Biochemist: A lone tryptophan stands out in this site, among many arginines and lysines. The target is a bacterial RNA-binding S4 domain-containing protein, and the binder is a 93-residue helical miniprotein.

The target sequence: MPSSENETPPAQADRIDKWLWAVRVFKTRGLAADACRSGWVRVDEHAVKPAREVRAGEGVTVRQGLVTRTLRVVAIPRSRVGAKLVPEYCEELTPPGEFEQAREHRVQQVLARAPGAGRPTKRDRRALDRFLGRE

The starting binder: GPEETFRELLAEFLEFFRAFQRVLQSPGARSPAGRRELEELATVLFTLGMEIDRAEDALEEAGIPASAVDPEAVARYKIAYERFEREAFRFLQ

Predicted structure:
């Protein structure tokens, strides 16, 4: 029987701000905590404090502009994980239509933006539409 | 290629971030129309952040450090992204 450190159990719970950062939903823990305090993070449809503990099986929603991401806690990592490992800890349940609407909105913002440094030309806009499959 | 895609995404983020800040600092920022515009820009910026993360992953899979592609743009992006999220959380709650 292995009796080494390899049988040390994984963390069973952690603060939601740390978990969100660890699974790369937010780029820093401070940003994750700010999102919680601002009401952009919910568990069981209730806004939560940054210190609220989460466990495997819980659902989390995160508002990001007009998109709401729906996530499930799969496991609790010890620290921030690499992108390839994220699915071992966090399941993305967001309906694909949410992300498609966000991409379409990005194109509309490019086309509607006021003139400024680096703005796309009409030709660039047509190329972008073609890339997104609108031709 | 993946390096060019990454540079273009960083540049696009910074352009939309400047637009977000112009609206945020405008007299009409708190009007319903101003808030709607900020929400739309924030959606674009959050989405670009996710695409930039994927582009970084693609570079790493290809053995190319993202910081080696354009270290100044990466540094500016990190600062801009943190500022964007903090402003969005505070203003659009």
């Amino acid at each position: 029987m292995p009796s080494s450190e390899n049988e040390t159990p994984p963390a069973q719970a952690d603060r939601i701000d740390k978990w969100l950062w660890a699974v790369r939903v937010f780029k820093t823990r401070g940003l994750a905590a700010d999102a919680c305090r601002s009401g952009w993070v919910r568990v069981d449809e209730h806004a939560v404090k940054p210190a609220r503990e989460v466990r495997a099986g819980e659902g989390v929603t995160v508002r990001q502009g007009l998109v709401t991401r729906t996530l499930r806690v799969v496991a609790i990592p010890r620290s921030r994980v690499g992108a390839k490992l994220v699915p071992e800890y966090c399941e993305e349940l967001t309906p694909p239509g949410e992300f498609e609407q966000a991409r379409e909105h990005r194109v509309q913002q490019v086309l509607a933006r006021a003139p400024g440094a680096g703005r796309p030309t009409k030709r660039d806009r047509r190329a972008l539409d073609r890339f997104l499959g609108r031709e | 290629g993946p390096e060019e895609t990454f540079r273009e995404l960083l540049a696009e983020f910074l352009e939309f971030f400047r637009a977000f800040q112009r609206v945020l600092q405008s007299p009409g920022a708190r009007s319903p129309a101003g808030r709607r515009e900020l929400e739309e820009l924030a959606t674009v910026l959050f989405t670009l952040g996710m695409e930039i993360d994927r582009a970084e992953d693609a570079l790493e899979e290809a053995g190319i450090p993202a910081s080696a592609v354009d270290p100044e743009a990466v540094a500016r992006y990190k600062i801009a992204y943190e500022r964007f999220e903090r402003e969005a959380f505070r203003f659009l709650q």

Structural biologist: That is the target's Trp40, and the binder approaches the site mainly with its second and third helices. Every structure and effect here is a model's prediction, plausible but unconfirmed by experiment.

Biochemist: Take Y81M. The binder's Tyr81, in helix 3, lies against target Lys27.

Structural biologist: Predicted binding is weaker, so the start remains the reference, our best design so far. Methionine still touches Lys27, but binder Tyr77 loses its hydrogen bond to that lysine, which may be the cost.

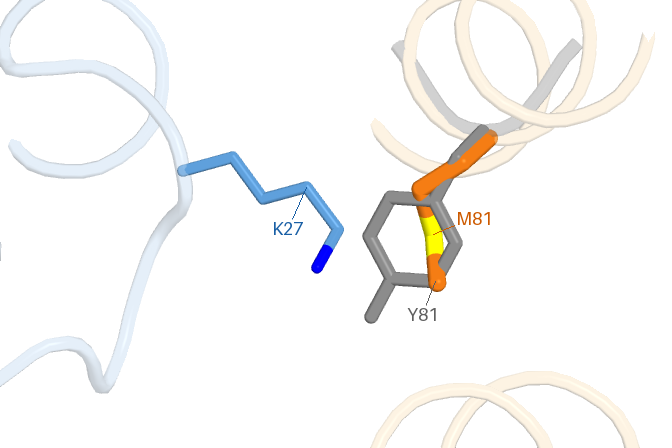
Y81M beside target Lys27, with the old side chain gray, the new one orange and target residues blue. Throughout, dashed lines are the polar contacts of just the one model drawn; the text goes by what most predictions agree on, which may be fewer bonds.

Biochemist: What about T47L and A58E in helix 2, with K78F in helix 3? None of the old residues has a steady target contact.

Structural biologist: The trio is computed to be favorable and becomes the reference. Leu47 meets target Ala102, Arg103 and Phe131, Phe78 rests on Lys27, and Glu58 finds no lasting partner. Added nonpolar contact probably helps, though no single swap can claim the credit.

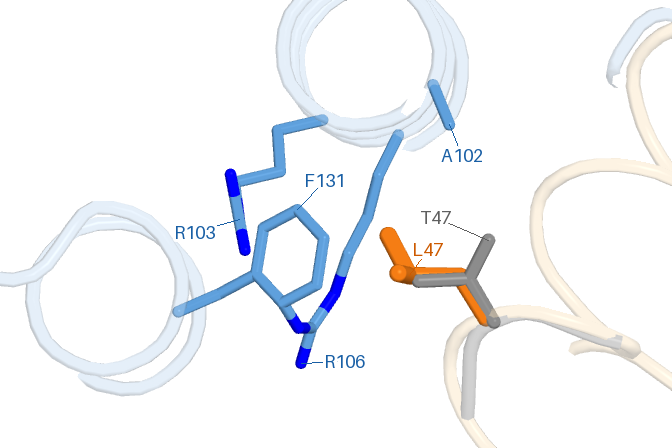
T47L with target Ala102, Arg103, Arg106 and Phe131.

Biochemist: And E39K? Binder Glu39, in helix 2, forms a salt bridge with target Arg63 and touches Leu66.

Structural biologist: Predicted affinity is far lower, and the swap is dropped. Lysine keeps the Leu66 contact but loses the bridge. That may contribute, although one mutant cannot show that charge alone is responsible.

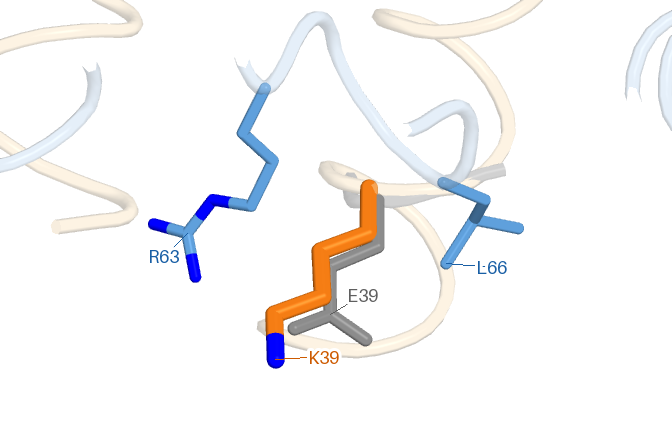
E39K with target Arg63 and Leu66.

Biochemist: L24M changes a helix 1 leucine with no regular target partner.

Structural biologist: It is predicted to be harmless but no help, so the reference stands. Methionine doesn't engage the target either.

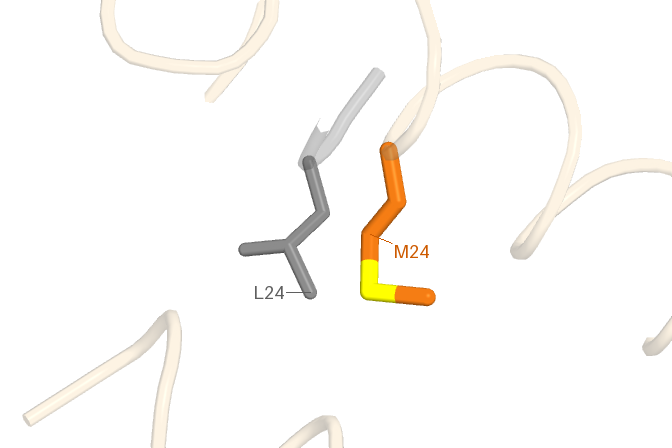
L24M, with no target residue near enough to draw.

Biochemist: How does L47W fare, given that binder Leu47 sits against target Ala102, Arg103 and Phe131?

Structural biologist: It is predicted to destabilize the complex, so leucine stays. Tryptophan keeps Ala102 and Arg103 and trades Phe131 for Arg106, while binder Arg86 leaves target Leu31. The bulky ring may seat the binder less well.

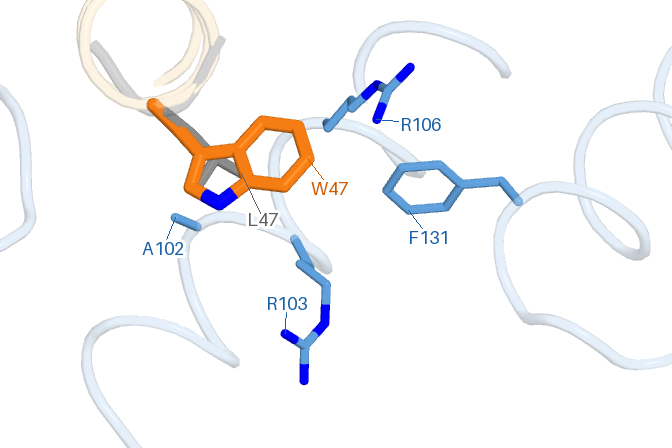
L47W with target Ala102, Arg103, Arg106 and Phe131.

Biochemist: Consider F16D, A88V and F89A together. Phe16, in helix 1, contacts target Gln109, Val110 and Arg113. In helix 3, Ala88 grazes Trp40, while Phe89 nestles among Phe26, Leu31, Asp34, Ala35 and Trp40.

Structural biologist: This mutant is computed to be highly unfavorable and is discarded. Asp16 pairs with target Arg106, but Val88 has no steady contact and Ala89 only skims Asp34, Ser38 and Trp40. Losing both aromatic rings is the likely cause, with their shares unresolved.

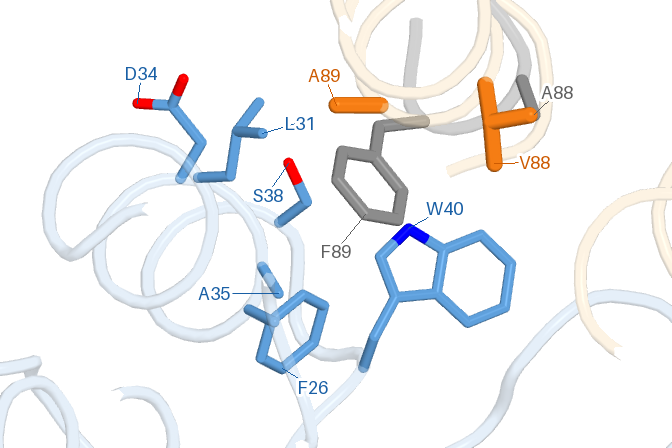
F89A and A88V with target Phe26, Leu31, Asp34, Ala35, Ser38 and Trp40.

Biochemist: What of A19H, E37R and T43M? Ala19, in helix 1, brushes target Arg113. In helix 2, Glu37 brushes Gln109, and Thr43 touches Ala102 and hydrogen-bonds to the Leu66 backbone.

Structural biologist: Predicted binding is much weaker, and the reference holds. No reliable arrangement of the complex emerges, so new contacts can't be read. Methionine lacks threonine's hydroxyl, but any of the swaps could be responsible.

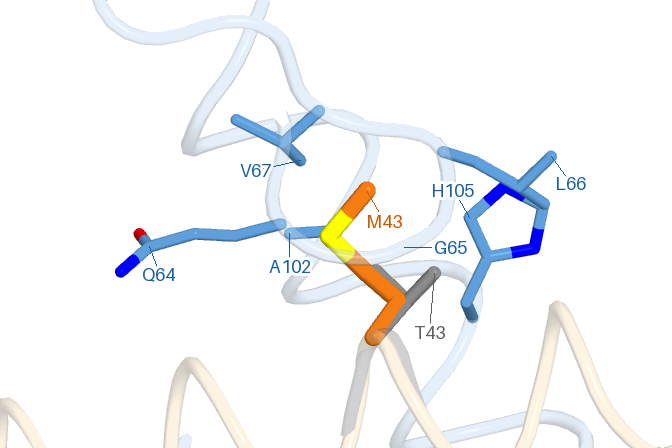
T43M laid onto the earlier design's pose, with target Gln64, Gly65, Leu66, Val67, Ala102 and His105.

Biochemist: Now E85Y, where a helix 3 glutamate leans on target Leu31.

Structural biologist: Predicted affinity is higher, making this the reference. Tyrosine reaches both Phe26 and Leu31, and a ring probably suits that greasy patch better than a carboxylate. On the binder, Tyr81 also gains Leu31, Glu51 and Glu56 pair with target Arg106 and Lys27 respectively, and Tyr77 loses its hydrogen bond to Lys27.

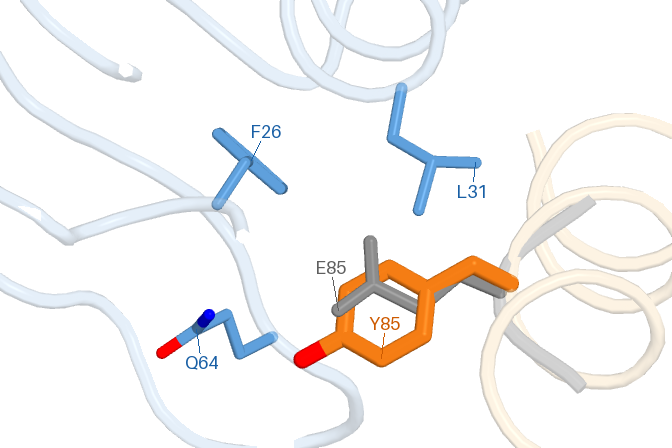
E85Y with target Phe26, Leu31 and Gln64.

Biochemist: What does Y81M do in this background? Binder Tyr81 now touches target Lys27 and Leu31 and hydrogen-bonds to the Lys27 backbone.

Structural biologist: Here it is predicted to be helpful, and it joins the reference. Methionine keeps both packing partners without the hydrogen bond. Perhaps a flexible chain fits better beside the binder's new Phe78 and Tyr85, and the Tyr77 bond is no longer there to lose. The contacts alone don't establish why the outcome reverses.

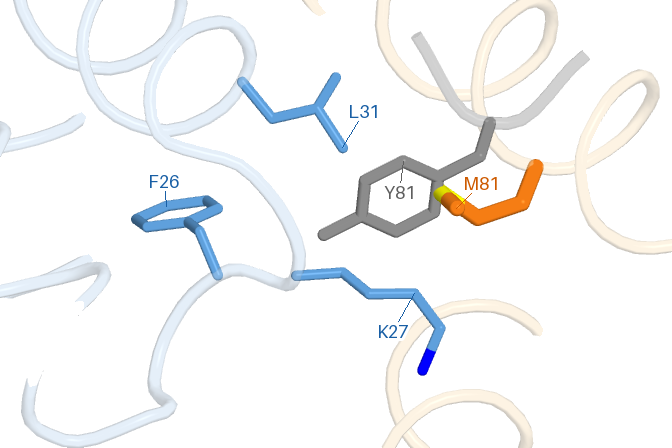
Y81M with target Phe26, Lys27 and Leu31.

Biochemist: R18I replaces a helix 1 arginine that has no lasting contact with the target.

Structural biologist: Predicted binding is about the same, so it isn't kept. Ile18 picks up Leu128 and Phe131 near the target's C-terminus, while binder Glu40 loses a hydrogen bond to target Gln109.

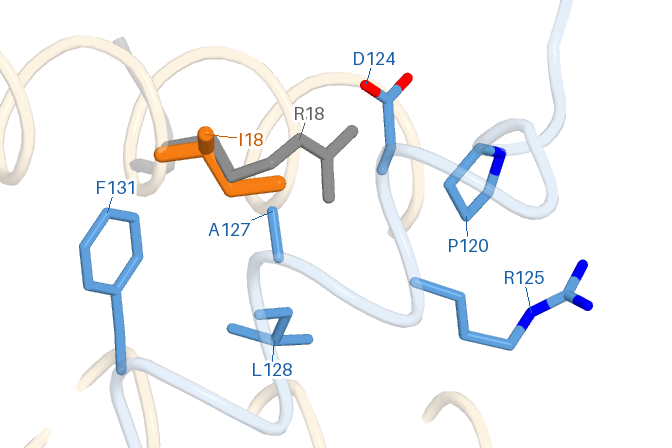
R18I with target Pro120, Asp124, Arg125, Ala127, Leu128 and Phe131.

Biochemist: And R18V, at that same unengaged arginine?

Structural biologist: It is computed to be neutral as well, and Arg18 stays. Valine touches target Leu128. Together these mutants suggest that contact with the target's tail adds little.

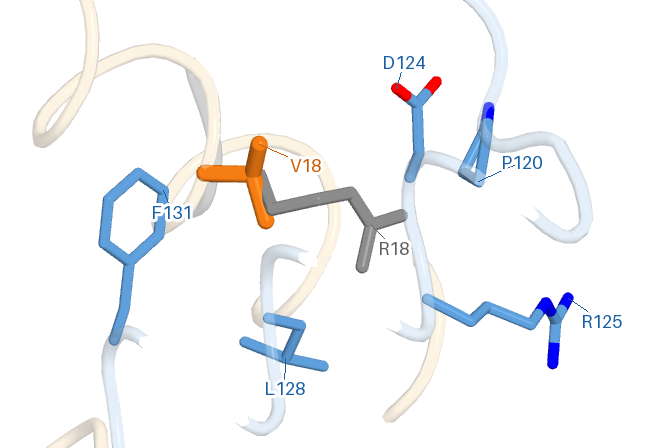
R18V with target Pro120, Asp124, Arg125, Leu128 and Phe131.

Biochemist: What happens with D53I? Binder Asp53, in helix 2, is salt-bridged to target Lys27.

Structural biologist: It is predicted to destabilize the complex severely and is rejected. Isoleucine scarcely reaches target Arg24, and binder Phe78 comes off Lys27. This basic corner presumably wants an acid, and a hydrocarbon offers its charges nothing.

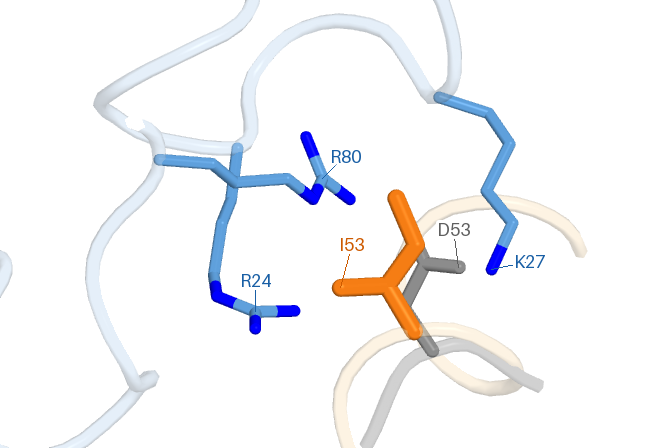
D53I with target Arg24, Lys27 and Arg80.

Biochemist: Then E51H, in helix 2. In the current reference, Glu51 holds no steady target contact.

Structural biologist: Predicted affinity hardly moves, and neither does the reference. Histidine just grazes target Arg106, so this position seems peripheral.

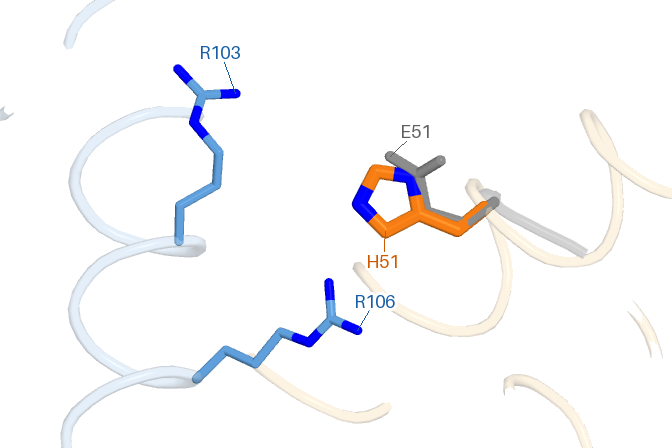
E51H with target Arg103 and Arg106.

Biochemist: L41A trims a helix 2 leucine that rests on target Gln109.

Structural biologist: That is predicted to be harmless, without earning a place. Alanine barely reaches Gln109, suggesting the contact is dispensable. Binder Asp53 also switches from target Lys27 to Arg24, so it may not matter which basic partner it has.

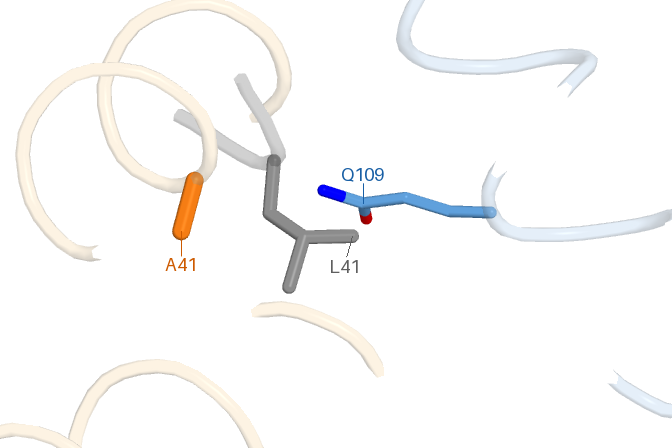
L41A beside target Gln109.

Biochemist: How about Q21H, E39R and V44I? Gln21, in helix 1, has no steady partner. Glu39 pairs with target Arg63 and touches Leu66, and Val44, also in helix 2, contacts His105 and Arg106.

Structural biologist: Predicted binding is essentially unchanged, so the reference remains. His21 stays unengaged, Arg39 keeps only Leu66, and Ile44 adds Gln109. Binder Asp53 gains bridges to target Arg24 and Arg80, which might compensate. A positive residue at 39 is thus tolerated in this company, and charge alone doesn't explain E39K.

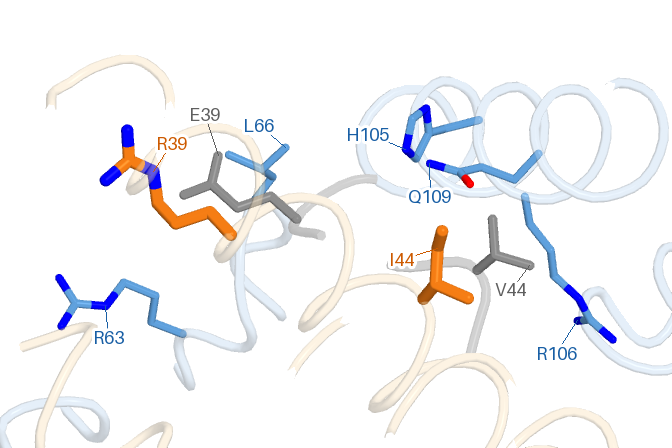
V44I and E39R with target Arg63, Leu66, His105, Arg106 and Gln109.

Biochemist: And F89N by itself? Binder Phe89 currently lies against target Asp34, Ala35, Ser38 and Trp40.

Structural biologist: The swap is predicted to be very harmful, so phenylalanine stays. Asparagine retains only Ser38, and binder Glu39 and Leu92 both lose their bonds to target Arg63. The large ring probably fills the space beside Trp40 and steadies the surrounding interface, which a small side chain cannot do.

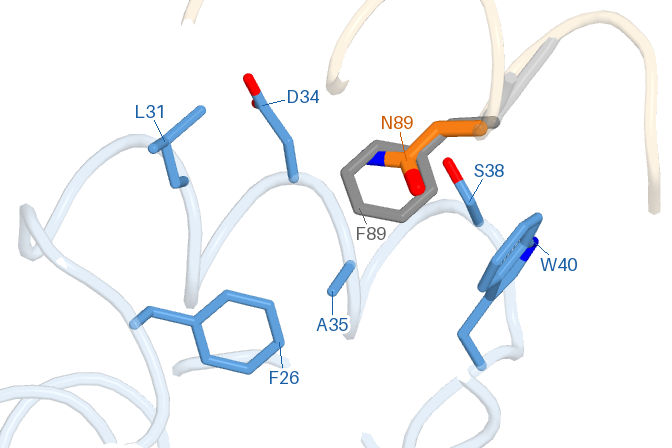
F89N with target Phe26, Leu31, Asp34, Ala35, Ser38 and Trp40.

Biochemist: R36H alters a helix 2 arginine in glancing contact with target Leu66 and His105.

Structural biologist: It is computed to be neutral and is left out. Histidine only brushes Leu66, so little seems to be at stake.

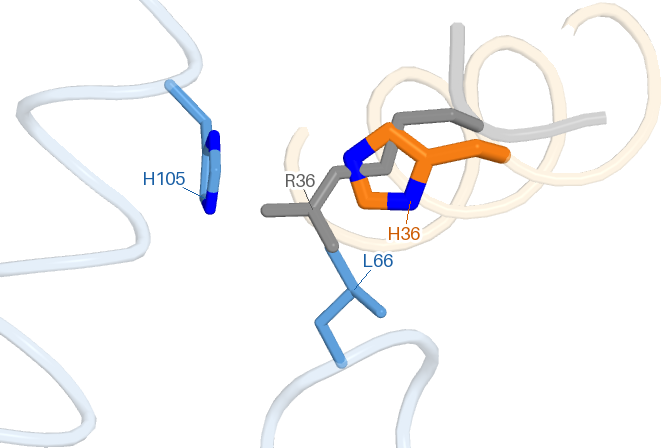
R36H with target Leu66 and His105.

Biochemist: What about E12Q? Binder Glu12, in helix 1, makes a salt bridge with target Arg106.

Structural biologist: Predicted affinity is lower, and glutamate stays. The binder shifts, leaving Gln12 skimming target Ala127, Leu128 and Phe131, while binder Phe16 and Leu41 lose Gln109. Glutamine is nearly the same shape, so the charge likely helps hold the binder in place.

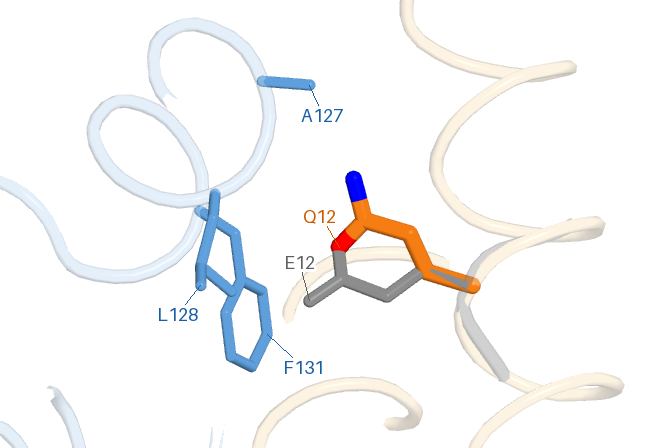
E12Q, with the old binder laid onto the new pose, near target Ala127, Leu128 and Phe131.

Biochemist: And Q93M, at the binder's C-terminus, where glutamine touches target Ser38?

Structural biologist: It is computed to be unfavorable and isn't adopted. Methionine reaches Ser38, Gly39 and Trp40, so the contacts don't account for the loss.

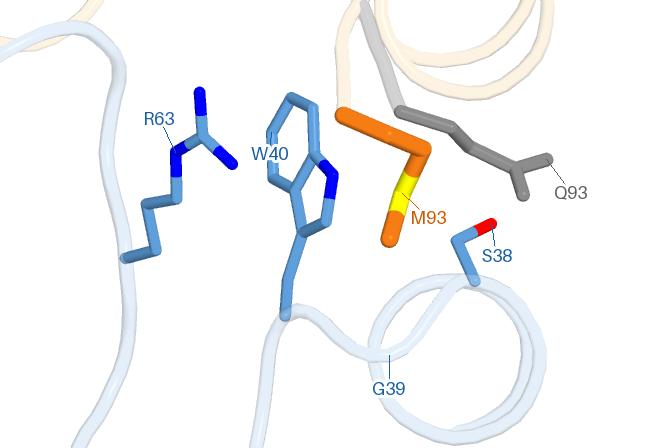
Q93M with target Ser38, Gly39, Trp40 and Arg63.

Biochemist: Which design comes out best overall?

Structural biologist: The one carrying T47L, A58E, K78F, E85Y and Y81M. Its predicted binding is far stronger than the start's, and its interface is modelled with confidence.

Its sequence: GPEETFRELLAEFLEFFRAFQRVLQSPGARSPAGRRELEELATVLFLLGMEIDRAEDELEEAGIPASAVDPEAVARYFIAMERFYREAFRFLQ

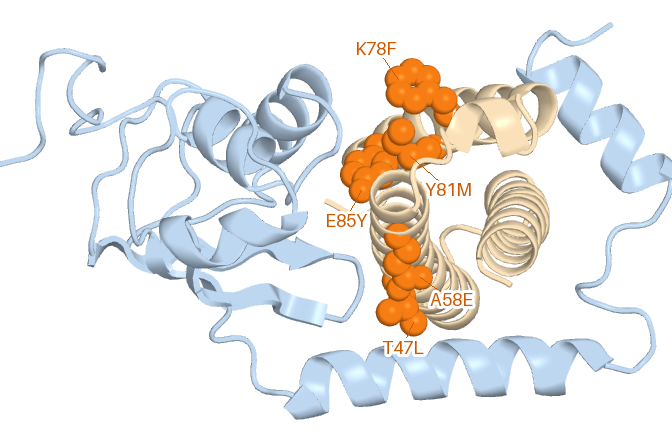
The final complex, with the target pale blue, the binder pale orange and side chains that differ from the start as orange spheres.

Biochemist: So what does this target want from a binder?

Structural biologist: The predictions favor nonpolar packing flanked by acids. On helix 3, that means Phe89 beside target Trp40, Tyr85 on Phe26 and Leu31, and, with those neighbors, Met81 on Lys27 and Leu31. Leucine at binder position 47 suits target Ala102 and Arg103 better than tryptophan does. Binder Phe16, Thr43 and Phe78 look useful, though none changes in isolation.

For charge, they favor binder Asp53 near target Lys27 and Arg24, and Glu12 against Arg106. Glu39 against Arg63 is the safer choice, though apparently not indispensable. They argue against a small residue at 89, neutralizing 12 or 53, lysine at 39 and methionine at 93. Extra contacts with the target's tail bring no predicted gain, and a swap's effect can reverse once its neighbors change.